# Reading the interface between a minibinder and uL23

Let us begin with a phenylalanine in a loop near the end of our target, the large ribosomal subunit protein uL23. It belonged to a site that combined nonpolar side chains with arginines and lysines, and facing it was a helical minibinder of 79 residues.

Target sequence: MSDLNNPRDIIIAPVVSEKSYGLMEQGTYTFLVRPDSNKTQIKIAVEKIFGVKVSSVNTLNREGKTKRTRFGYGRRKSTKRAMVTLAAGSDPIDIFGGSAS

Starting binder: SDYYERVIRKVAKEIRRRIRKRLREGKRLSYIFYQDLVRAIMRYARRKYGVRMDARMKILIDAKVSEIIEEFLEEQAEQ

The two are predicted to dock like this:
């Protein structure tokens, strides 16, 4: 049975880049999430893990590249990113020290 | 800068080694593991290479950890 009911299994890691760093200052955080998760599951997981209120979630599926294998052609696994925007007035998420609760 | 890039190249091998170990143990890549890995790599860089952990270096290590995690999530068995 799927582990999608455990929020710690839905959110895998933050995406940290110059682009995502700028979005974090505006209250939008990018995460690597399980590909089989949906927006509602992601919202609930972020709110529970970080104690924040989420106003919106946008997802981006990244299709895996085709690769040559010994037994024919295969495809790398797809990944999913979520852009999570916090509600106005929410405290920022501390992605580096999330254990400092 | 050339200094930051050199440090990141050095720690990338250790990042991959620790992720492979986790997967060999049958464990999942999770947010808790991500947090523990970032902290462990910062300690590793300080101890082995004498790296100063300024704000930019912390961001670059964090970014490299998340990048490599995504690489492993994308991998099908390359056996």
């Amino acid at each position: 049975m799927s582990d999608l009911n455990n929020p710690r299994d839905i959110i895998i890691a933050p995406v940290v880049s110059e682009k995502s760093y700028g979005l974090m200052e505006q209250g939008t955080y990018t995460f690597l999430v399980r590909p089989d998760s949906n927006k509602t599951q992601i919202k609930i997981a972020v709110e529970k893990i970080f104690g924040v209120k989420v106003s919106s979630v946008n997802t981006l599926n990244r299709e895996g590249k085709t690769k040559r294998t010994r037994f024919g052609y295969g495809r790398r696994k797809s990944t999913k990113r979520a852009m999570v925007t916090l509600a106005a007035g929410s405290d920022p998420i501390d992605i580096f020290g999330g254990s400092a609760s | 800068s050339d200094y930051y890039e050199r440090v990141i190249r050095k720690v990338a091998k250790e990042i991959r080694r620790r992720i492979r170990k986790r997967l060999r143990e049958g464990k999942r890549l999770s947010y808790i593991f991500y947090q523990d890995l970032v902290r462990a790599i910062m300690r590793y860089a300080r101890r082995k290479y004498g790296v100063r952990m300024d704000a930019r270096m912390k961001i670059l290590i964090d970014a490299k950890v998340s990048e490599i995690i995504e690489e492993f999530l994308e991998e099908q068995a390359e056996q």

Every structure and every effect on binding here was computed, and none was measured. Each variant was made from the running best and compared with it.

## 1. D62H

We start in the binder's third helix, where D62 lay against target V16 and F96. With histidine there, the modelled interface improved greatly, and this became the running best. H62 kept only the F96 contact, so the gain may have come from removing a negative charge beside nonpolar side chains.

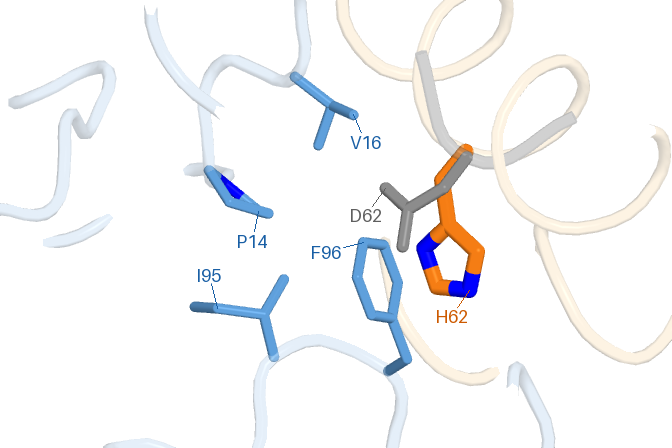
D62H near target V16 and F96, with the old side chain gray, the new one orange and target residues blue. Throughout, dashed lines are the polar contacts of just the one model drawn; the discussion ignores those that don't recur across predictions.

## 2. Y34N+S66D

Binder Y34, in helix 2, rested on target A13 and P14, while S66, in helix 3, hydrogen-bonded to that proline's backbone. The pair was predicted to be severely deleterious. The binder could no longer be placed reliably. Losing the ring, setting a carboxylate near a backbone carbonyl, or both could explain this.

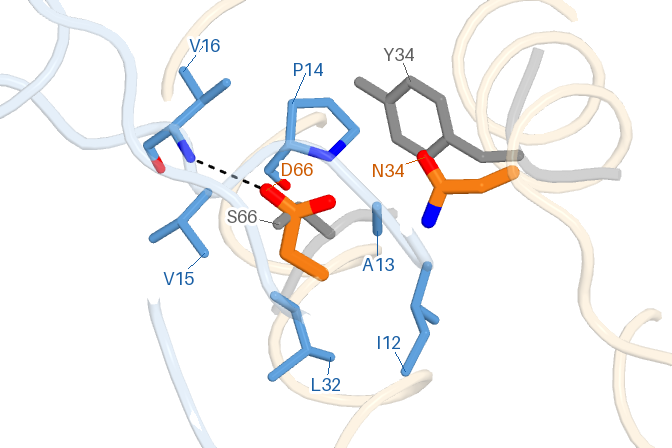
Y34N+S66D around target A13, P14 and V15.

## 3. E70W+L73I

Further along helix 3, E70 touched target L32 and formed salt bridges with target R62 and R81, while L73 met target I12. The modelled interface deteriorated sharply. W70 only grazed target L32 and T79, I73 retained its partner, and binder E74 lost a backbone hydrogen bond. Losing polar contacts without gaining packing probably hurt.

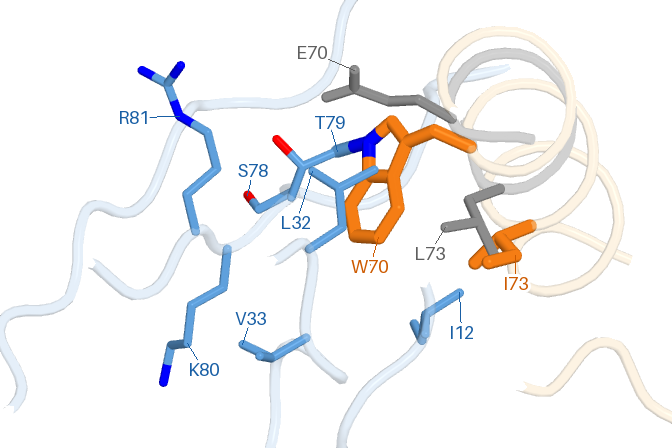
E70W+L73I beside target I12, L32, T79 and R81.

## 4. R28H+E78D

Now to the binder's loops. R28 paired with target D9 but sat near the like-charged target R34, and E78 had no lasting partner. These mutations were predicted to be neutral. H28 brushed target S2 and D78 stayed free; perhaps lost attraction and relieved repulsion cancelled.

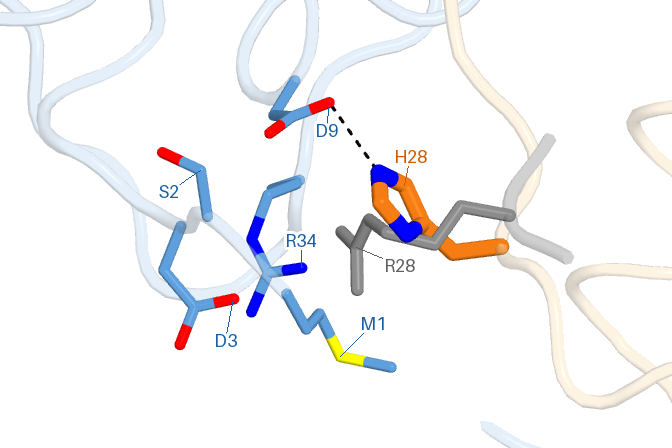
R28H near target S2, D9 and R34.

## 5. E70W+E74L

Binder E70 bridged to target R62 and R81, and the backbone of E74 bonded to that of target K77. This variant was expected to be a much weaker binder. W70 lay against target L32 and R81, and L74 against target T79. That packing apparently could not replace two acids facing a basic surface.

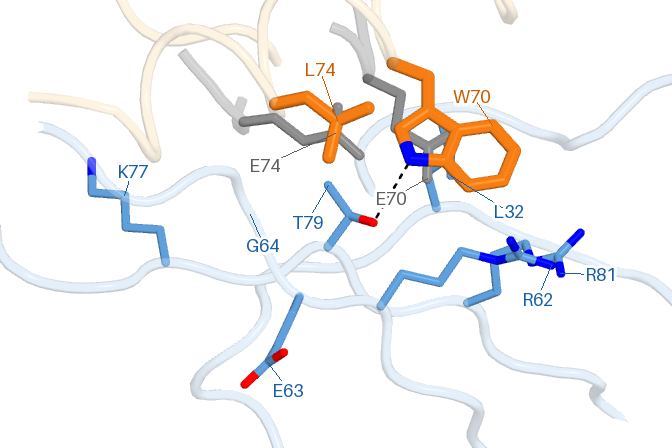
E70W+E74L among target L32, R62, K77, T79 and R81.

## 6. H62I+I69Y

In helix 3, H62 touched target F96, while I69 skimmed target I12, A13 and L32. Replacing both was predicted to be very harmful. Yet I62 reached target V16 and F96, and Y69 met target A13, so the contacts did not explain the loss.

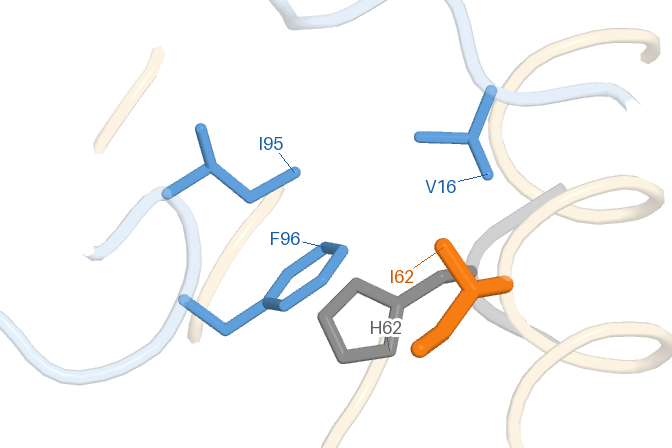
H62I beside target V16, I95 and F96.

## 7. R28K+E70Y

Both binder residues made salt bridges, R28 to target D9 and E70 to target R62 and R81. Here the modelled interface deteriorated. K28 preserved its bridge, whereas Y70 made none and leaned on target L32 and T79, making tyrosine the likelier cause.

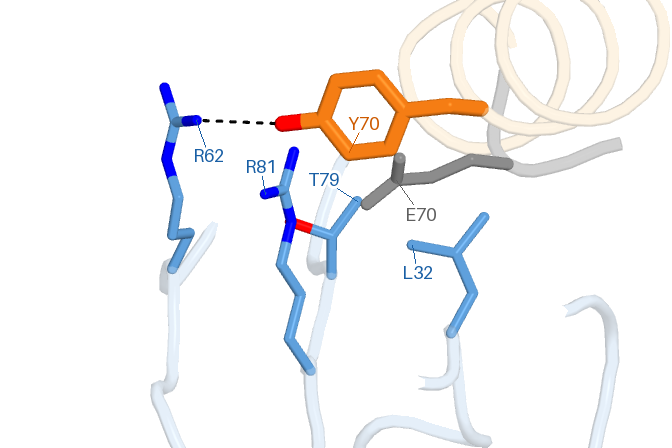
E70Y with target L32, R62, T79 and R81.

## 8. Q76E+A77E

In the binder's tail, Q76 grazed target K77 and A77 touched target R76. Two glutamates were predicted to be neutral. E76 paired with target K67 and E77 with target K77, while binder R28 lost its bridge. Salt bridges from a presumably mobile tail may be worth little.

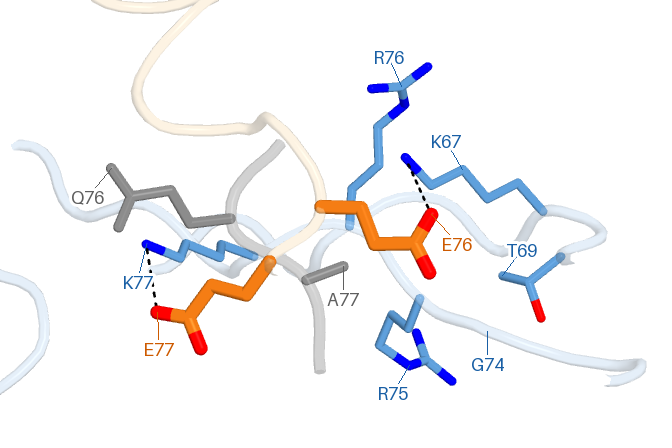
Q76E+A77E near target K67, R76 and K77.

## 9. Q79V

The binder's last residue, Q79, had no consistent contact with the target. Valine left the modelled interface about as good as before. It found no partner either, which probably explains why.

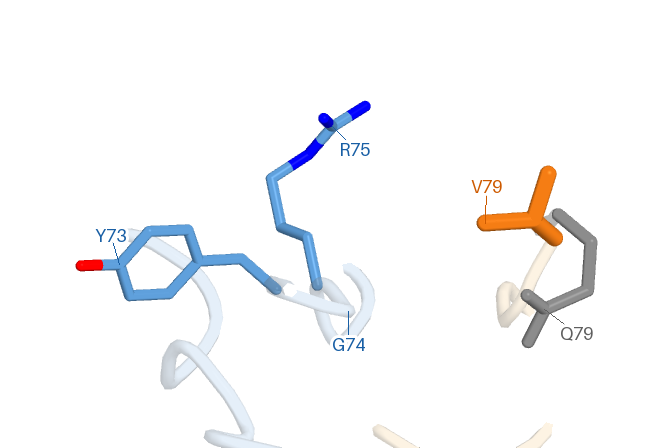
Q79V near target Y73, G74 and R75.

## 10. Q79L

What about leucine in place of the same unengaged Q79? It was predicted to be harmless, with no benefit. L79 just reached target T69, seemingly too lightly to matter.

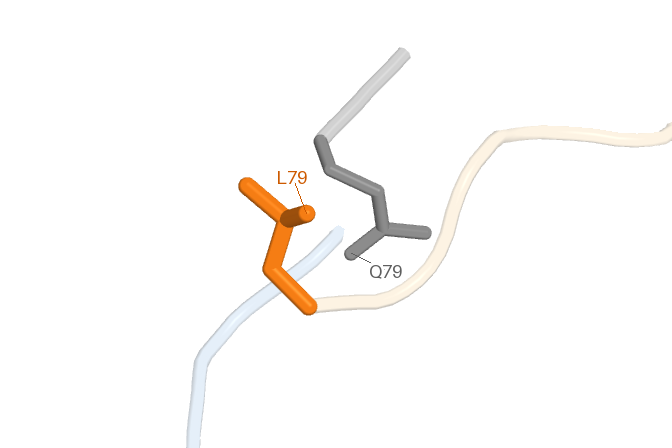
Q79L, with the old binder laid onto the new pose and no target residue close enough to draw.

## 11. S30I+I59F

Binder S30, in a loop, skimmed target I11 and I12, and I59, in helix 3, met target Y21 and F96. The variant was expected to be a stronger binder and became the running best. F59 added target V16 and S17 to those contacts, and binder H62 now also reached V16, while I30 made only glancing contacts. The larger ring plausibly filled this patch better, although neither mutation was tested alone.

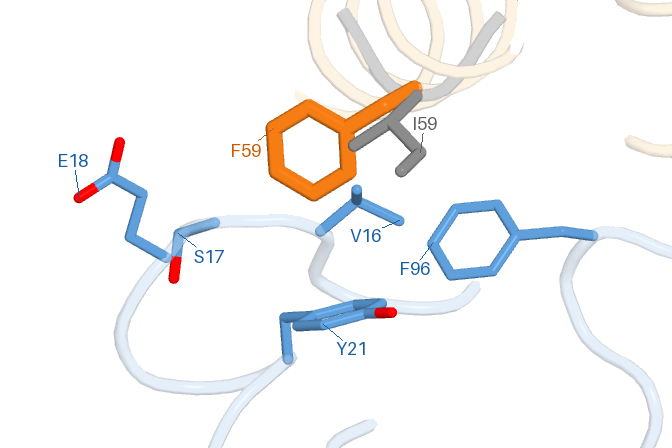
I59F among target V16, S17, Y21 and F96.

## 12. S66I

We return to binder S66 and its hydrogen bond to the backbone of target P14. Isoleucine was predicted to be deleterious. It touched target P14 and V16 but had no hydroxyl to offer; binder H62 and A63 lost target V16, and F59 lost target S17. Its bulk may have pushed these neighbours away.

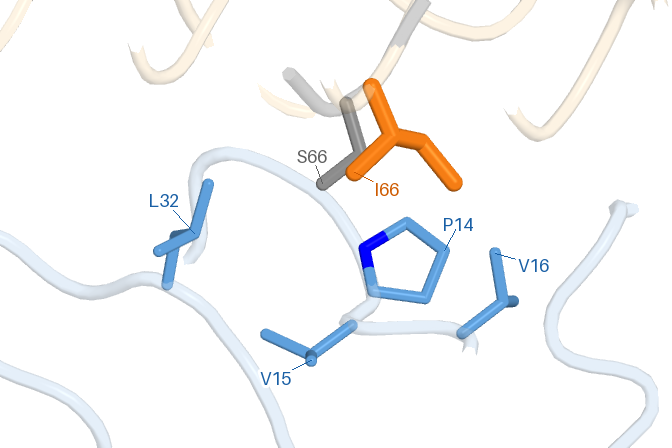
S66I beside target P14, V15 and V16.

## 13. R28F+E75Q

Binder R28 paired with target D9, while E75, ending helix 3, brushed target R76. The modelled interface held level. F28 settled against target M1 and S2, perhaps offsetting the lost bridge, and Q75 lightly touched target K77.

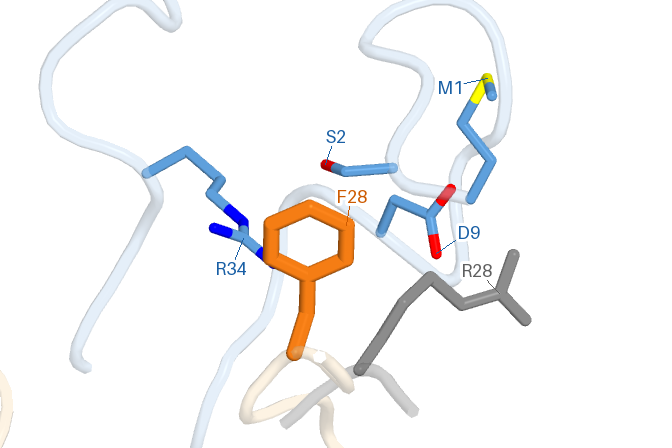
R28F near target M1, S2 and D9.

## 14. Y31H

In helix 2, Y31 nestled against target I11, I12, P14 and F50, and bonded backbone to backbone with both isoleucines. Histidine was predicted to be neutral. H31 kept those bonds and the packing against target I11 and F50, suggesting that the backbone pairing mattered more than the full tyrosine ring.

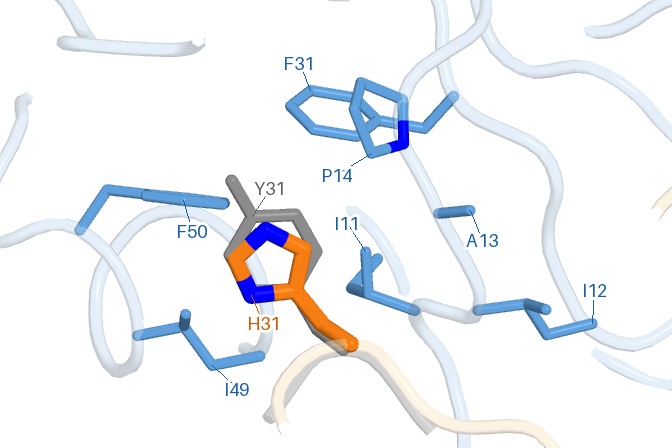
Y31H among target I11, I12, P14 and F50.

## 15. R28L

This time binder R28, the partner of target D9, changed alone. The variant was expected to bind about equally well. L28 lay against target S2 and D9, and binder E74 gained a bridge to target R76. A charge at position 28 appeared dispensable.

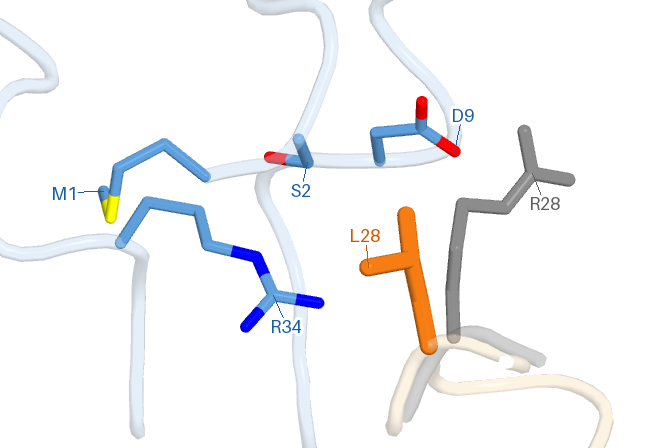
R28L near target S2, D9 and R34.

## 16. E70W

Next came a single mutation of binder E70, which still touched target L32 and bridged to target R62 and R81. It was predicted to be neutral. W70 spread over target V15, L32, T79 and R81 and hydrogen-bonded to T79, while binder E74 picked up target R62, probably compensating. The earlier losses with tryptophan may therefore have reflected the accompanying mutations or the different running best.

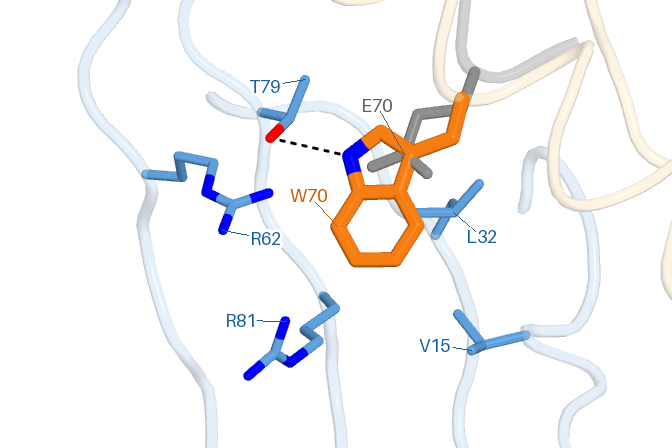
E70W with target V15, L32, R62, T79 and R81.

## 17. Q76L

In the running best, binder Q76 rested against target K77. With leucine, the modelled interface neither improved nor deteriorated. L76 kept that contact, which apparently did not need an amide.

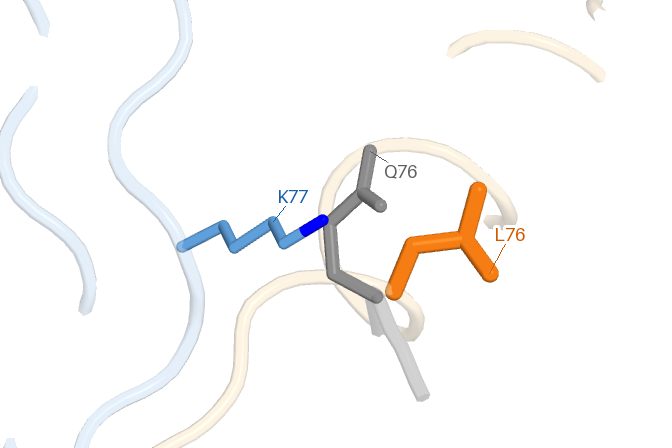
Q76L beside target K77.

## 18. Q76E

Glutamate then replaced the same binder Q76 next to target K77. Predicted binding was essentially unchanged. E76 added a salt bridge to the lysine, but competition from water may have left little net gain.

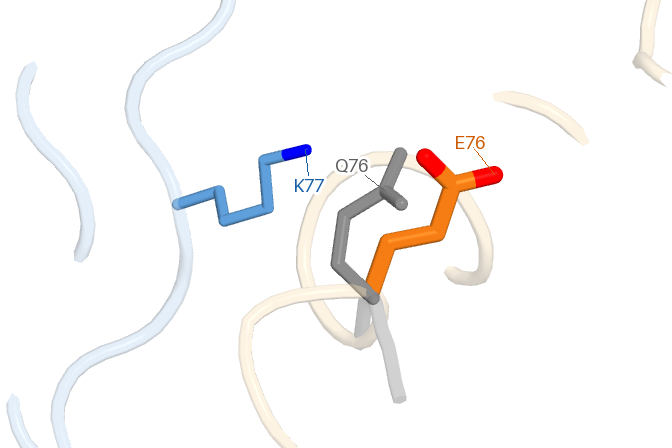
Q76E beside target K77.

## 19. F59M+Q76R

Binder F59 covered target V16, S17, Y21 and F96, and Q76 touched target K77. This variant was expected to be a weaker binder. M59 retained only target Y21 and F96, and the new arginine scarcely met the lysine. Since position 76 had tolerated other changes, the lost ring seemed the likelier cause, though charge repulsion could have contributed.

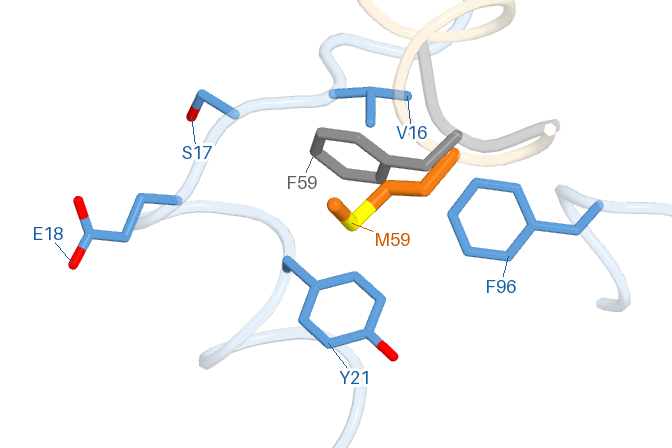
F59M among target V16, S17, Y21 and F96.

## What this target wants

The best design overall carried D62H+S30I+I59F. Its interface was modelled with confidence, and it was expected to be a far stronger binder than the start.

Final binder: SDYYERVIRKVAKEIRRRIRKRLREGKRLIYIFYQDLVRAIMRYARRKYGVRMDARMKFLIHAKVSEIIEEFLEEQAEQ

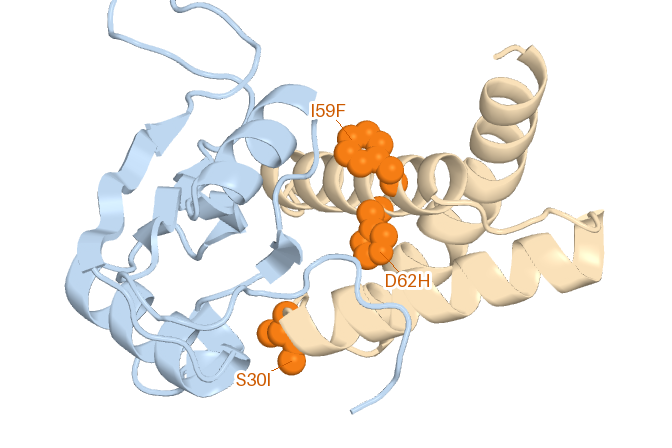
The final complex, with the target pale blue, the binder pale orange and side chains that differ from the start as orange spheres.

So what did the predictions favor? Against target V16, Y21 and F96, they preferred histidine to aspartate at binder position 62, and probably an aromatic ring at 59. At 66 they favored a small hydrogen-bond donor facing the backbone of target P14. In helix 2, either tyrosine or histidine at 31 sustained the backbone pairing with target I11 and I12, while Y34, never changed alone, covered target A13 and P14.

Facing target R62 and R81, glutamate at 70 was the dependable choice, with tryptophan tolerated in a design that kept L73 and E74. Position 28 and the tail accepted varied side chains without predicted gain. The predictions argued against bulk at 66, against removing the acids at 70 and 74 together, and against the pairs Y34N+S66D, E70W+L73I and H62I+I69Y.